Side-chain changes in a nanobody designed against a bacterial DUF2241 protein

The target was a bacterial DUF2241 domain-containing protein, or possibly one domain of it, with this sequence: MPGETDLARMLATLDVVQRPGRFAFVTGEWPTLAADAAATIHEDEGPTYVVTTEQADAAGAPVDFEAAWLTLTVHSALEAVGLTAAFSAVLGEAGIPCNVLAGYHHDHLLVPADRADEAVSVLRSLAG

The binder, a nanobody numbered sequentially along its chain, started as: EVQLVESGGGLVQAGGSLRLSCVASGITVEDRYMAWYRQPPGNERDWVATITPRLTVYADSVKGRFTVSRDNAKNTLYLQMNSLEPEDTATYYCWDSTLDIWGQGTLVTVSS

Here is the predicted structure of the unmutated complex.
Amino acid sequence: MPGETDLARMLATLDVVQRPGRFAFVTGEWPTLAADAAATIHEDEGPTYVVTTEQADAAGAPVDFEAAWLTLTVHSALEAVGLTAAFSAVLGEAGIPCNVLAGYHHDHLLVPADRADEAVSVLRSLAG
Amino acid sequence: EVQLVESGGGLVQAGGSLRLSCVASGITVEDRYMAWYRQPPGNERDWVATITPRLTVYADSVKGRFTVSRDNAKNTLYLQMNSLEPEDTATYYCWDSTLDIWGQGTLVTVSS
């Protein structure tokens, strides 16, 4: 009952903001990207940088997937159960690839750039 | 060979209605991930509506006025467009997202 109520409240207040520009996931030694990447993940194979496609192009890094960056405005608690599952499930049901980045304050979703408007509408359908 | 063929476009006065059809061959429309897009003259292609096995979702600009549906017996996807506005003038395309296949488009012109 309480967890179900808390999830319903978080979904009811859900909104989505799209960050301007297009983004890419790149890997390897790219000194010019490390300082300004929007996100960095250190993996055993080397770093992953999430950067704008303009940054990737300027560095000469290959871009295979162009993404729109969506930020969920709700502040999710680390203990919140079901929020990420709800987002992933509804985008999956819509056939939209989704890459989740969990920030300290917000969850972020990177989806195909050409499907950003669709993804926003799908996510907002959770509120209502 | 998979093909999608749109039809039903034409000239209509503002406030009117049209039903567009997208007939599929080489696949069945049942349980597929499909969408309608539109391209206004001189502009980029805009998303209109998506239908999947579980969901139907609409762009804000058309919600409440447009309805997407399937007729599995005719292997056809429909877009029912009501309360048409001049801003709805565009070439309308049917798209299968899994195969990334588009139809040729059908032109809808809404006059004032």

All structures described here, and all gains, losses and unchanged outcomes, were computed rather than measured.

The first trial made the change L55N in the binder's CDR2, where the leucine lay against target residues E93 and A94. The result was a predicted loss, and the variant could not be placed reliably on the target. Asparagine is similar in size to leucine but polar, so it probably made a poor substitute for a hydrocarbon contact.

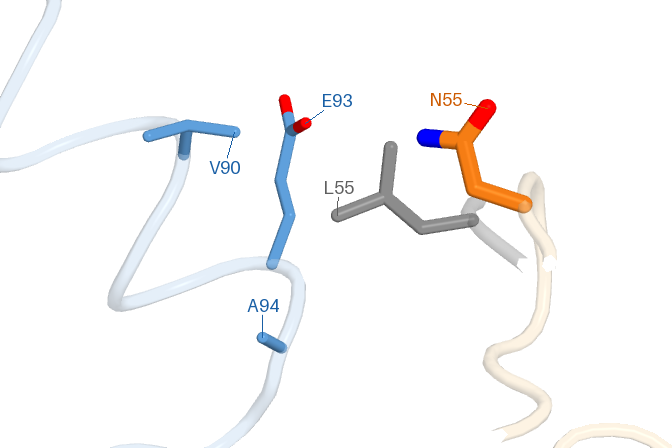
L55N overlaid on the parent's pose near target V90, E93 and A94, with the old side chain gray, the new one orange and target residues blue. The close-ups each come from a single predicted structure, whose polar contacts are dashed; some don't hold up in repeat predictions, and the text doesn't count them.

Trial 2 introduced Y33L in CDR1, replacing a tyrosine that rested on target A94 and G95. Predicted affinity decreased, and no dependable pose emerged. Leucine is shorter and has no polar group, which may have left it ill suited to the exposed backbone around these small residues.

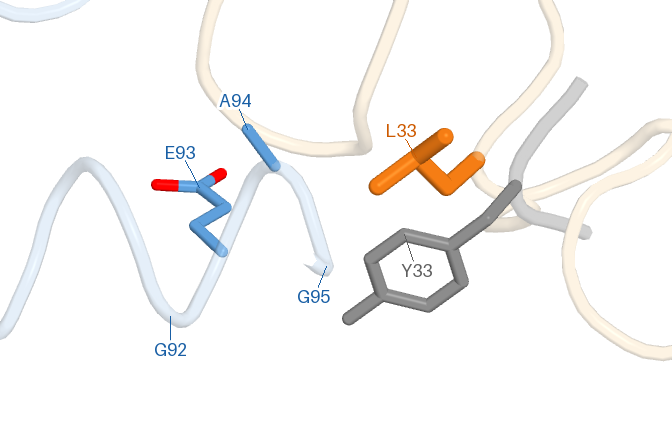
Y33L with target G92, E93, A94 and G95.

Trial 3 combined L55F, at the contact with target E93 and A94, with S97A in CDR3, where the serine only grazed target R115. The pair was predicted to diminish binding and left the binder's placement uncertain. The effects of adding a ring and removing a hydroxyl could not be separated here.

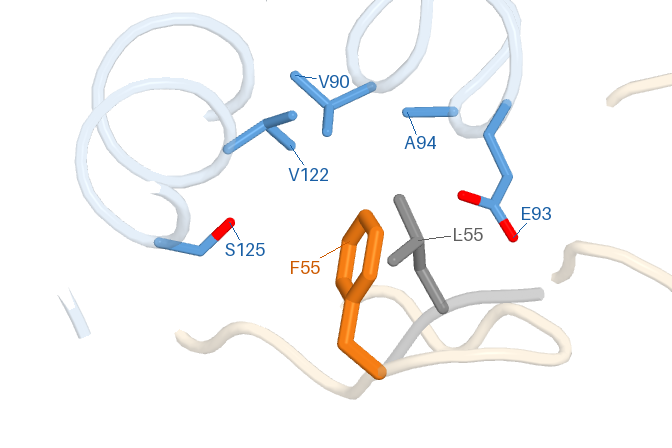
L55F with target V90, E93, A94, V122 and S125.

In trial 4, L55Q was paired with V57S. These two CDR2 residues had covered target E93 and A94, and S121 and V122, respectively. The predicted effect was negative, with no well-defined complex. Both changes put polar groups in place of hydrocarbon, plausibly weakening the nonpolar contact with the target's helices.

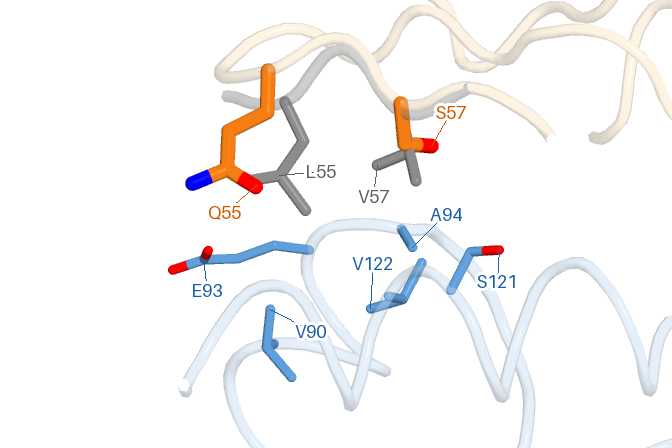
L55Q and V57S overlaid on the parent's pose near target V90, E93, A94, S121 and V122.

Trial 5 tested T52I. This CDR2 threonine formed a hydrogen bond to the backbone of target E93 and touched both E93 and A94. The change was predicted to be damaging, and the pose became unreliable. Isoleucine keeps threonine's branched shape but lacks its hydroxyl, so a lost hydrogen bond was a likely cause.

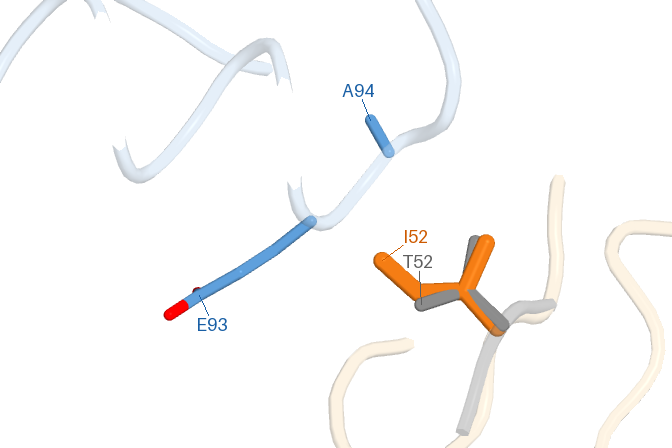
T52I overlaid on the parent's pose near target E93 and A94.

With L55W, trial 6 placed the largest amino acid where leucine had met target E93 and A94. Predicted affinity fell, and the variant found no settled position. Tryptophan is also hydrophobic, which suggested that size or shape mattered here as well as nonpolar character.

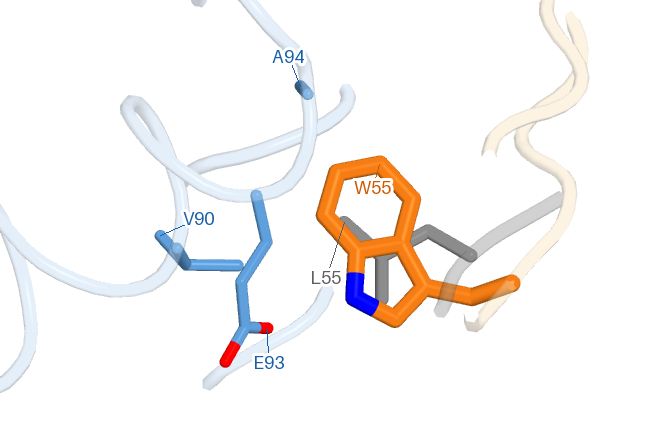
L55W overlaid on the parent's pose near target V90, E93 and A94.

Trial 7 joined L55I, again beside target E93 and A94, to Y58N, at a CDR2 tyrosine that just brushed target S121. Together they gave a predicted loss and an uncertain pose. Isoleucine branches closer to the backbone than leucine and may have fitted differently, but the change at position 58 could equally have been responsible.

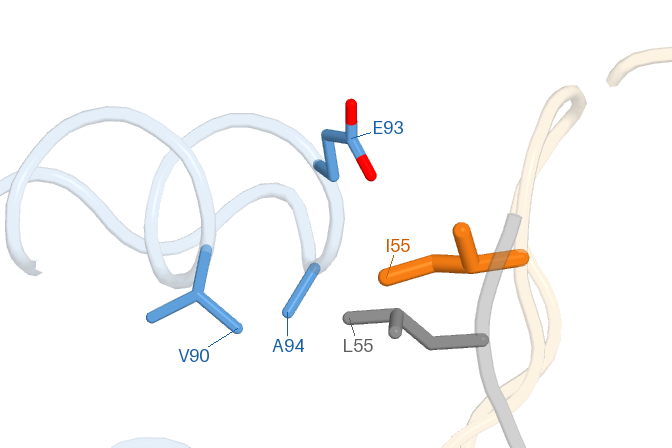
L55I with target V90, E93 and A94.

Trial 8 made the change R54K in CDR2, where the arginine lay against target E93. It was predicted to boost binding, and this variant became the parent sequence. The lysine touched the same glutamate and kept the positive charge. Its slimmer tip may have been easier to accommodate, although the contacts themselves did not explain the gain.

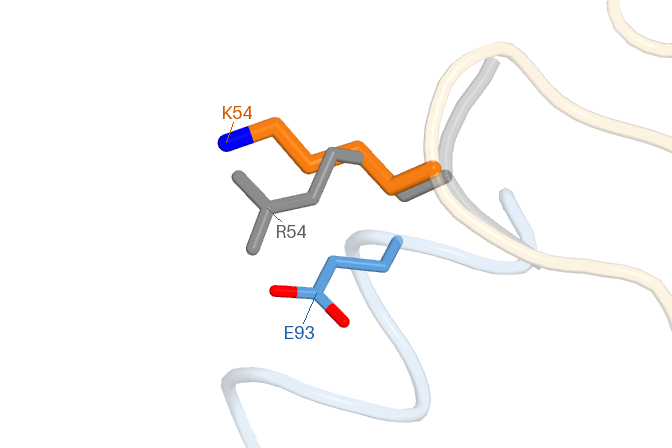
R54K with target E93.

Trial 9 combined K54L and Y58M, altering the lysine on target E93 and the tyrosine that skimmed S121. The predicted loss was large, and no reliable pose remained. Removing a positive charge next to a glutamate was a plausible cause, though the methionine's contribution was unknown.

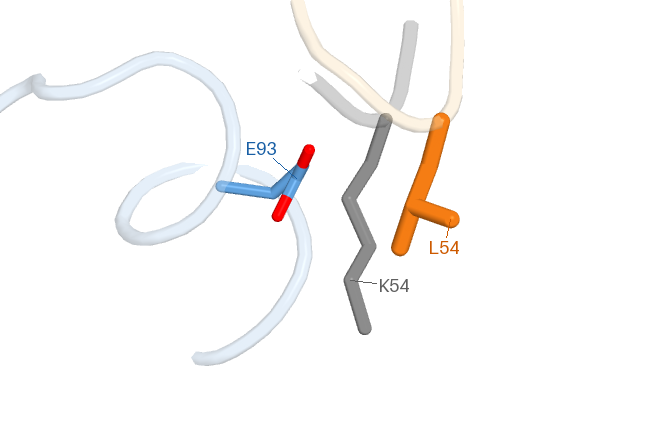
K54L with target E93.

In trial 10, S97Q lengthened a CDR3 residue that had no consistent target contact in the parent sequence. The change was predicted to be tolerated, with essentially no effect, and was not kept. The glutamine nevertheless lay against target G95 and formed hydrogen bonds to its backbone and to R115. The cost of ordering a flexible side chain and stripping away its water may have offset these bonds.

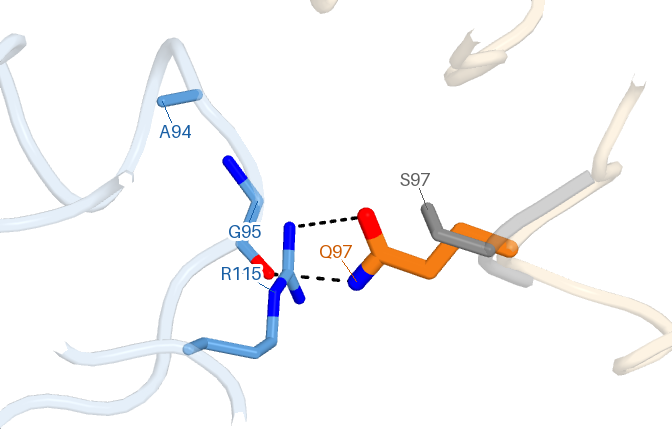
S97Q with target A94, G95 and R115.

Trial 11 tested L55Q alone, replacing the leucine on target E93 and A94. Predicted affinity decreased sharply, and the binder had no dependable placement. Glutamine was thus unfavorable even with the binder's V57 intact, consistent with a preference for a nonpolar side chain at position 55.

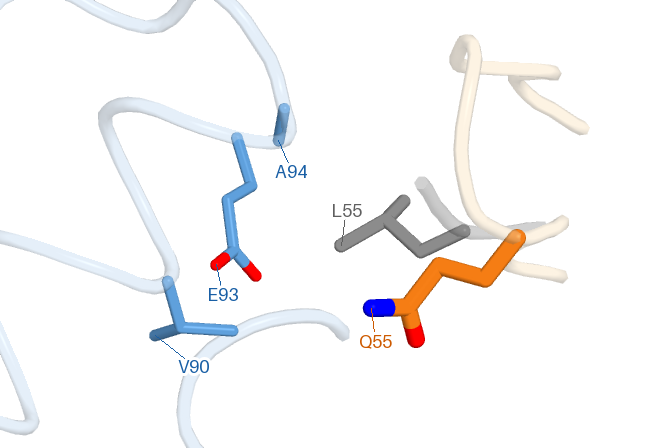
L55Q overlaid on the parent's pose near target V90, E93 and A94.

Trial 12 introduced L55K at the same contact with target E93 and A94. The predicted effect was strongly negative, again without a well-defined complex. Although a lysine might in principle pair with the glutamate, any such attraction apparently failed to make up for leucine's compact, branched surface.

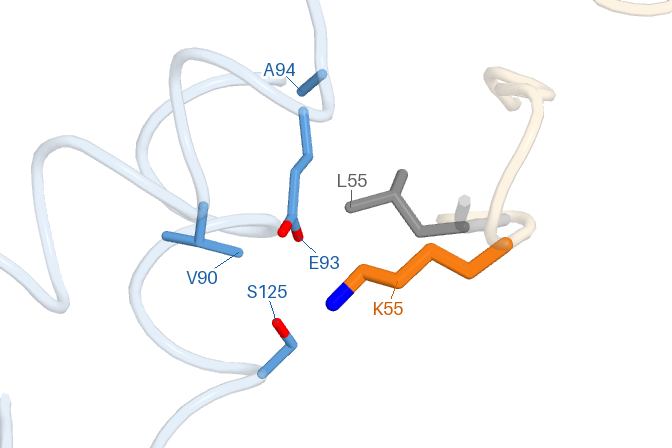
L55K overlaid on the parent's pose near target V90, E93, A94 and S125.

Trial 13 made the change Y58V, shrinking the tyrosine that had marginal contact with target S121. This was predicted to be advantageous, and the variant, carrying R54K and Y58V, became the parent sequence. The valine hardly touched S121 either, so the contacts offered no explanation. Valine favors β-strands and may have helped indirectly by supporting the neighboring CDR2 residues.

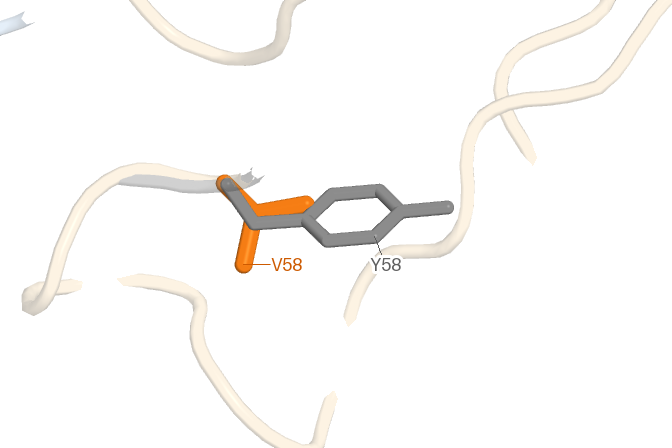
Y58V, with no target residue near enough to be drawn.

In trial 14, L55F was made on its own, at the leucine still resting on target E93 and A94. It was predicted to diminish binding greatly, and the pose was uncertain. As with tryptophan, a rigid aromatic ring seemed a poor match for a site that accommodated leucine.

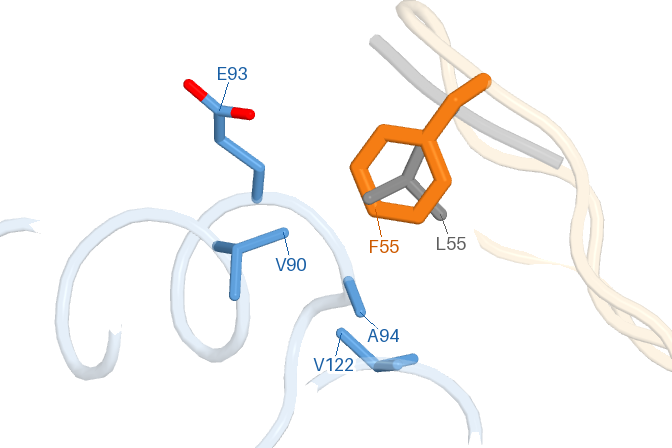
L55F with target V90, E93, A94 and V122.

Trial 15 paired T52V with V58Q. The threonine touched target E93 and A94 and bonded to the E93 backbone, while the valine barely reached S121. A large predicted loss followed, with no reliable pose. Valine is almost threonine's shape without the hydroxyl, which again pointed to the hydrogen bond, but V58Q also removed an earlier improvement and may have shared the blame.

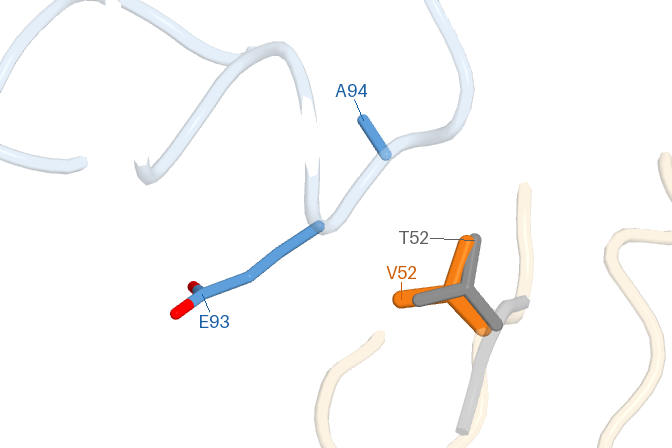
T52V overlaid on the parent's pose near target E93 and A94.

Trial 16 repeated T52I in the current parent sequence, where the threonine retained its backbone hydrogen bond to target E93 and its contact with A94. Predicted affinity dropped steeply, and the binder could not be placed with confidence. With no second change involved, this strengthened the inference that position 52 needed a small side chain able to form hydrogen bonds.

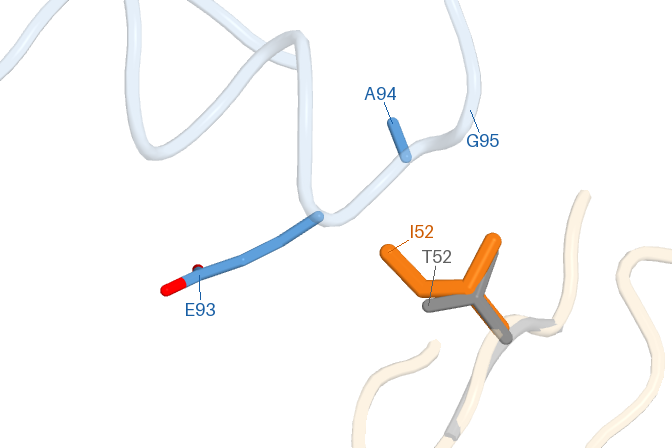
T52I overlaid on the parent's pose near target E93, A94 and G95.

Trial 17 tested W95Y in CDR3, where the binder's tryptophan lay against target R115. The change was predicted to be highly damaging and gave no settled complex. Tryptophan's broad, electron-rich rings make a good partner for arginine, and tyrosine's single ring may have offered too little surface.

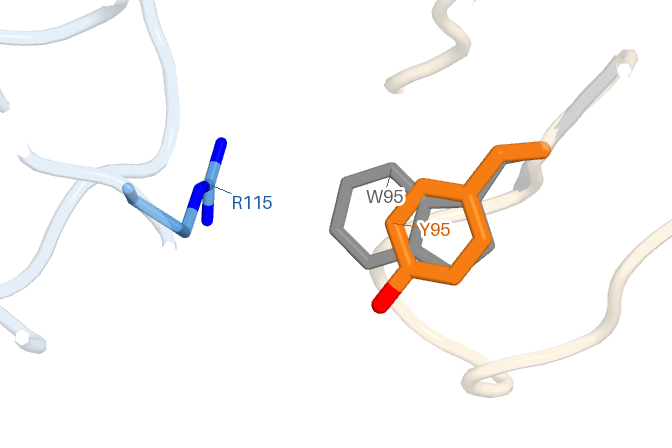
W95Y with target R115.

Trial 18 combined Y33R and S97Q. The tyrosine had rested on target A94 and G95, and the serine had lightly touched R115. The result was a large predicted gain, and both changes entered the parent sequence. R33 formed hydrogen bonds to the backbone of target G92 and E93 and lay along E93, A94 and G95. Q97 touched G95 and bonded to R115 and the A94 backbone.

Nearby binder contacts shifted too. T52 exchanged its bond to the target's E93 backbone for one to the side chain and left A94, the K54 backbone bonded to E93, L55 reached V90, and T50 no longer packed against E118. Target residues 92 to 94 end a helix, where free backbone carbonyls suit hydrogen-bond donors such as arginine and glutamine. Since S97Q had been neutral in an earlier parent, the arginine probably mattered, but it was never tested alone and the two may have cooperated.

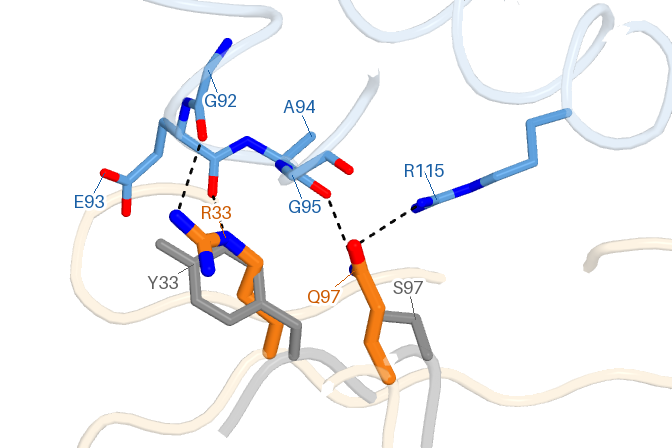
Y33R and S97Q with target G92, E93, A94, G95 and R115.

Trial 19 made the changes T28I and Q97Y. The CDR1 threonine had no consistent target contact, whereas the glutamine touched target G95 and bonded to A94 and R115. The predicted effect was negative, and the parent sequence was retained. I28 also made no lasting contact. Y97 lay against G95 and R115 and bonded to the G95 backbone, but lacked both of glutamine's hydrogen bonds. That exchange may have caused the loss, although an indirect effect of T28I could not be excluded.

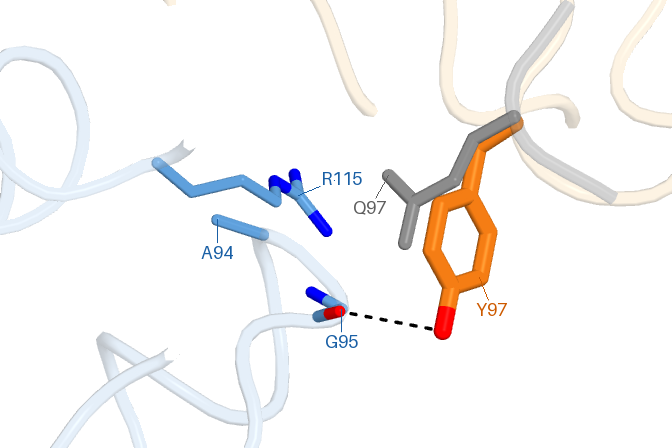
Q97Y with target A94, G95 and R115.

The best design was therefore that of trial 18, carrying Y33R, R54K, Y58V and S97Q. It had a confidently modelled interface and a large predicted gain over the starting nanobody. Its sequence was: EVQLVESGGGLVQAGGSLRLSCVASGITVEDRRMAWYRQPPGNERDWVATITPKLTVVADSVKGRFTVSRDNAKNTLYLQMNSLEPEDTATYYCWDQTLDIWGQGTLVTVSS

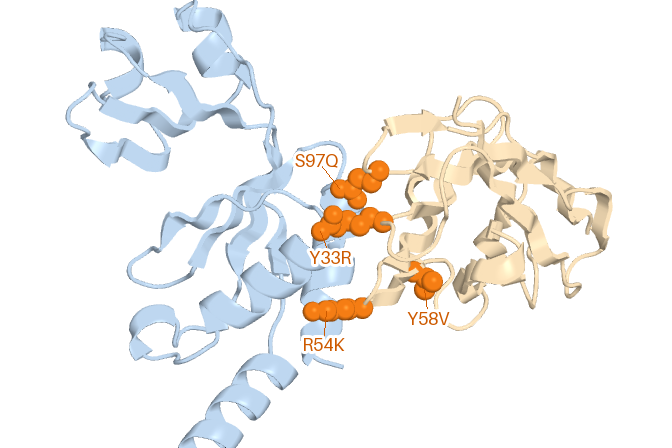
The final complex, with the target pale blue, the binder pale orange and side chains that differ from the start as orange spheres.

Against this target, the predictions favored hydrogen-bond donors around the helix end and loop from G92 to G95. The binder supplied these with a long, basic arginine at position 33 and a glutamine at 97, which also reached target R115. Target E93 was best served by threonine at binder position 52 and lysine at 54. Beside this polar cluster, leucine at 55 and valine at 57 covered the nonpolar patch of target V90 and V122, and tryptophan at 95 lay against R115. Valine was preferred at 58, despite making almost no contact. Three untested binder residues completed the modelled interface: W47 on target D117, E118 and S121, T50 hydrogen-bonded to E118, and D60 in a salt bridge with R124.

The predictions argued against polar, charged or aromatic replacements for the binder's L55, nonpolar replacements for T52, leucine at 33 and tyrosine in place of W95. With less certainty, because the changes came in pairs, they also favored keeping the positive charge at 54, the valine at 57 and the glutamine at 97.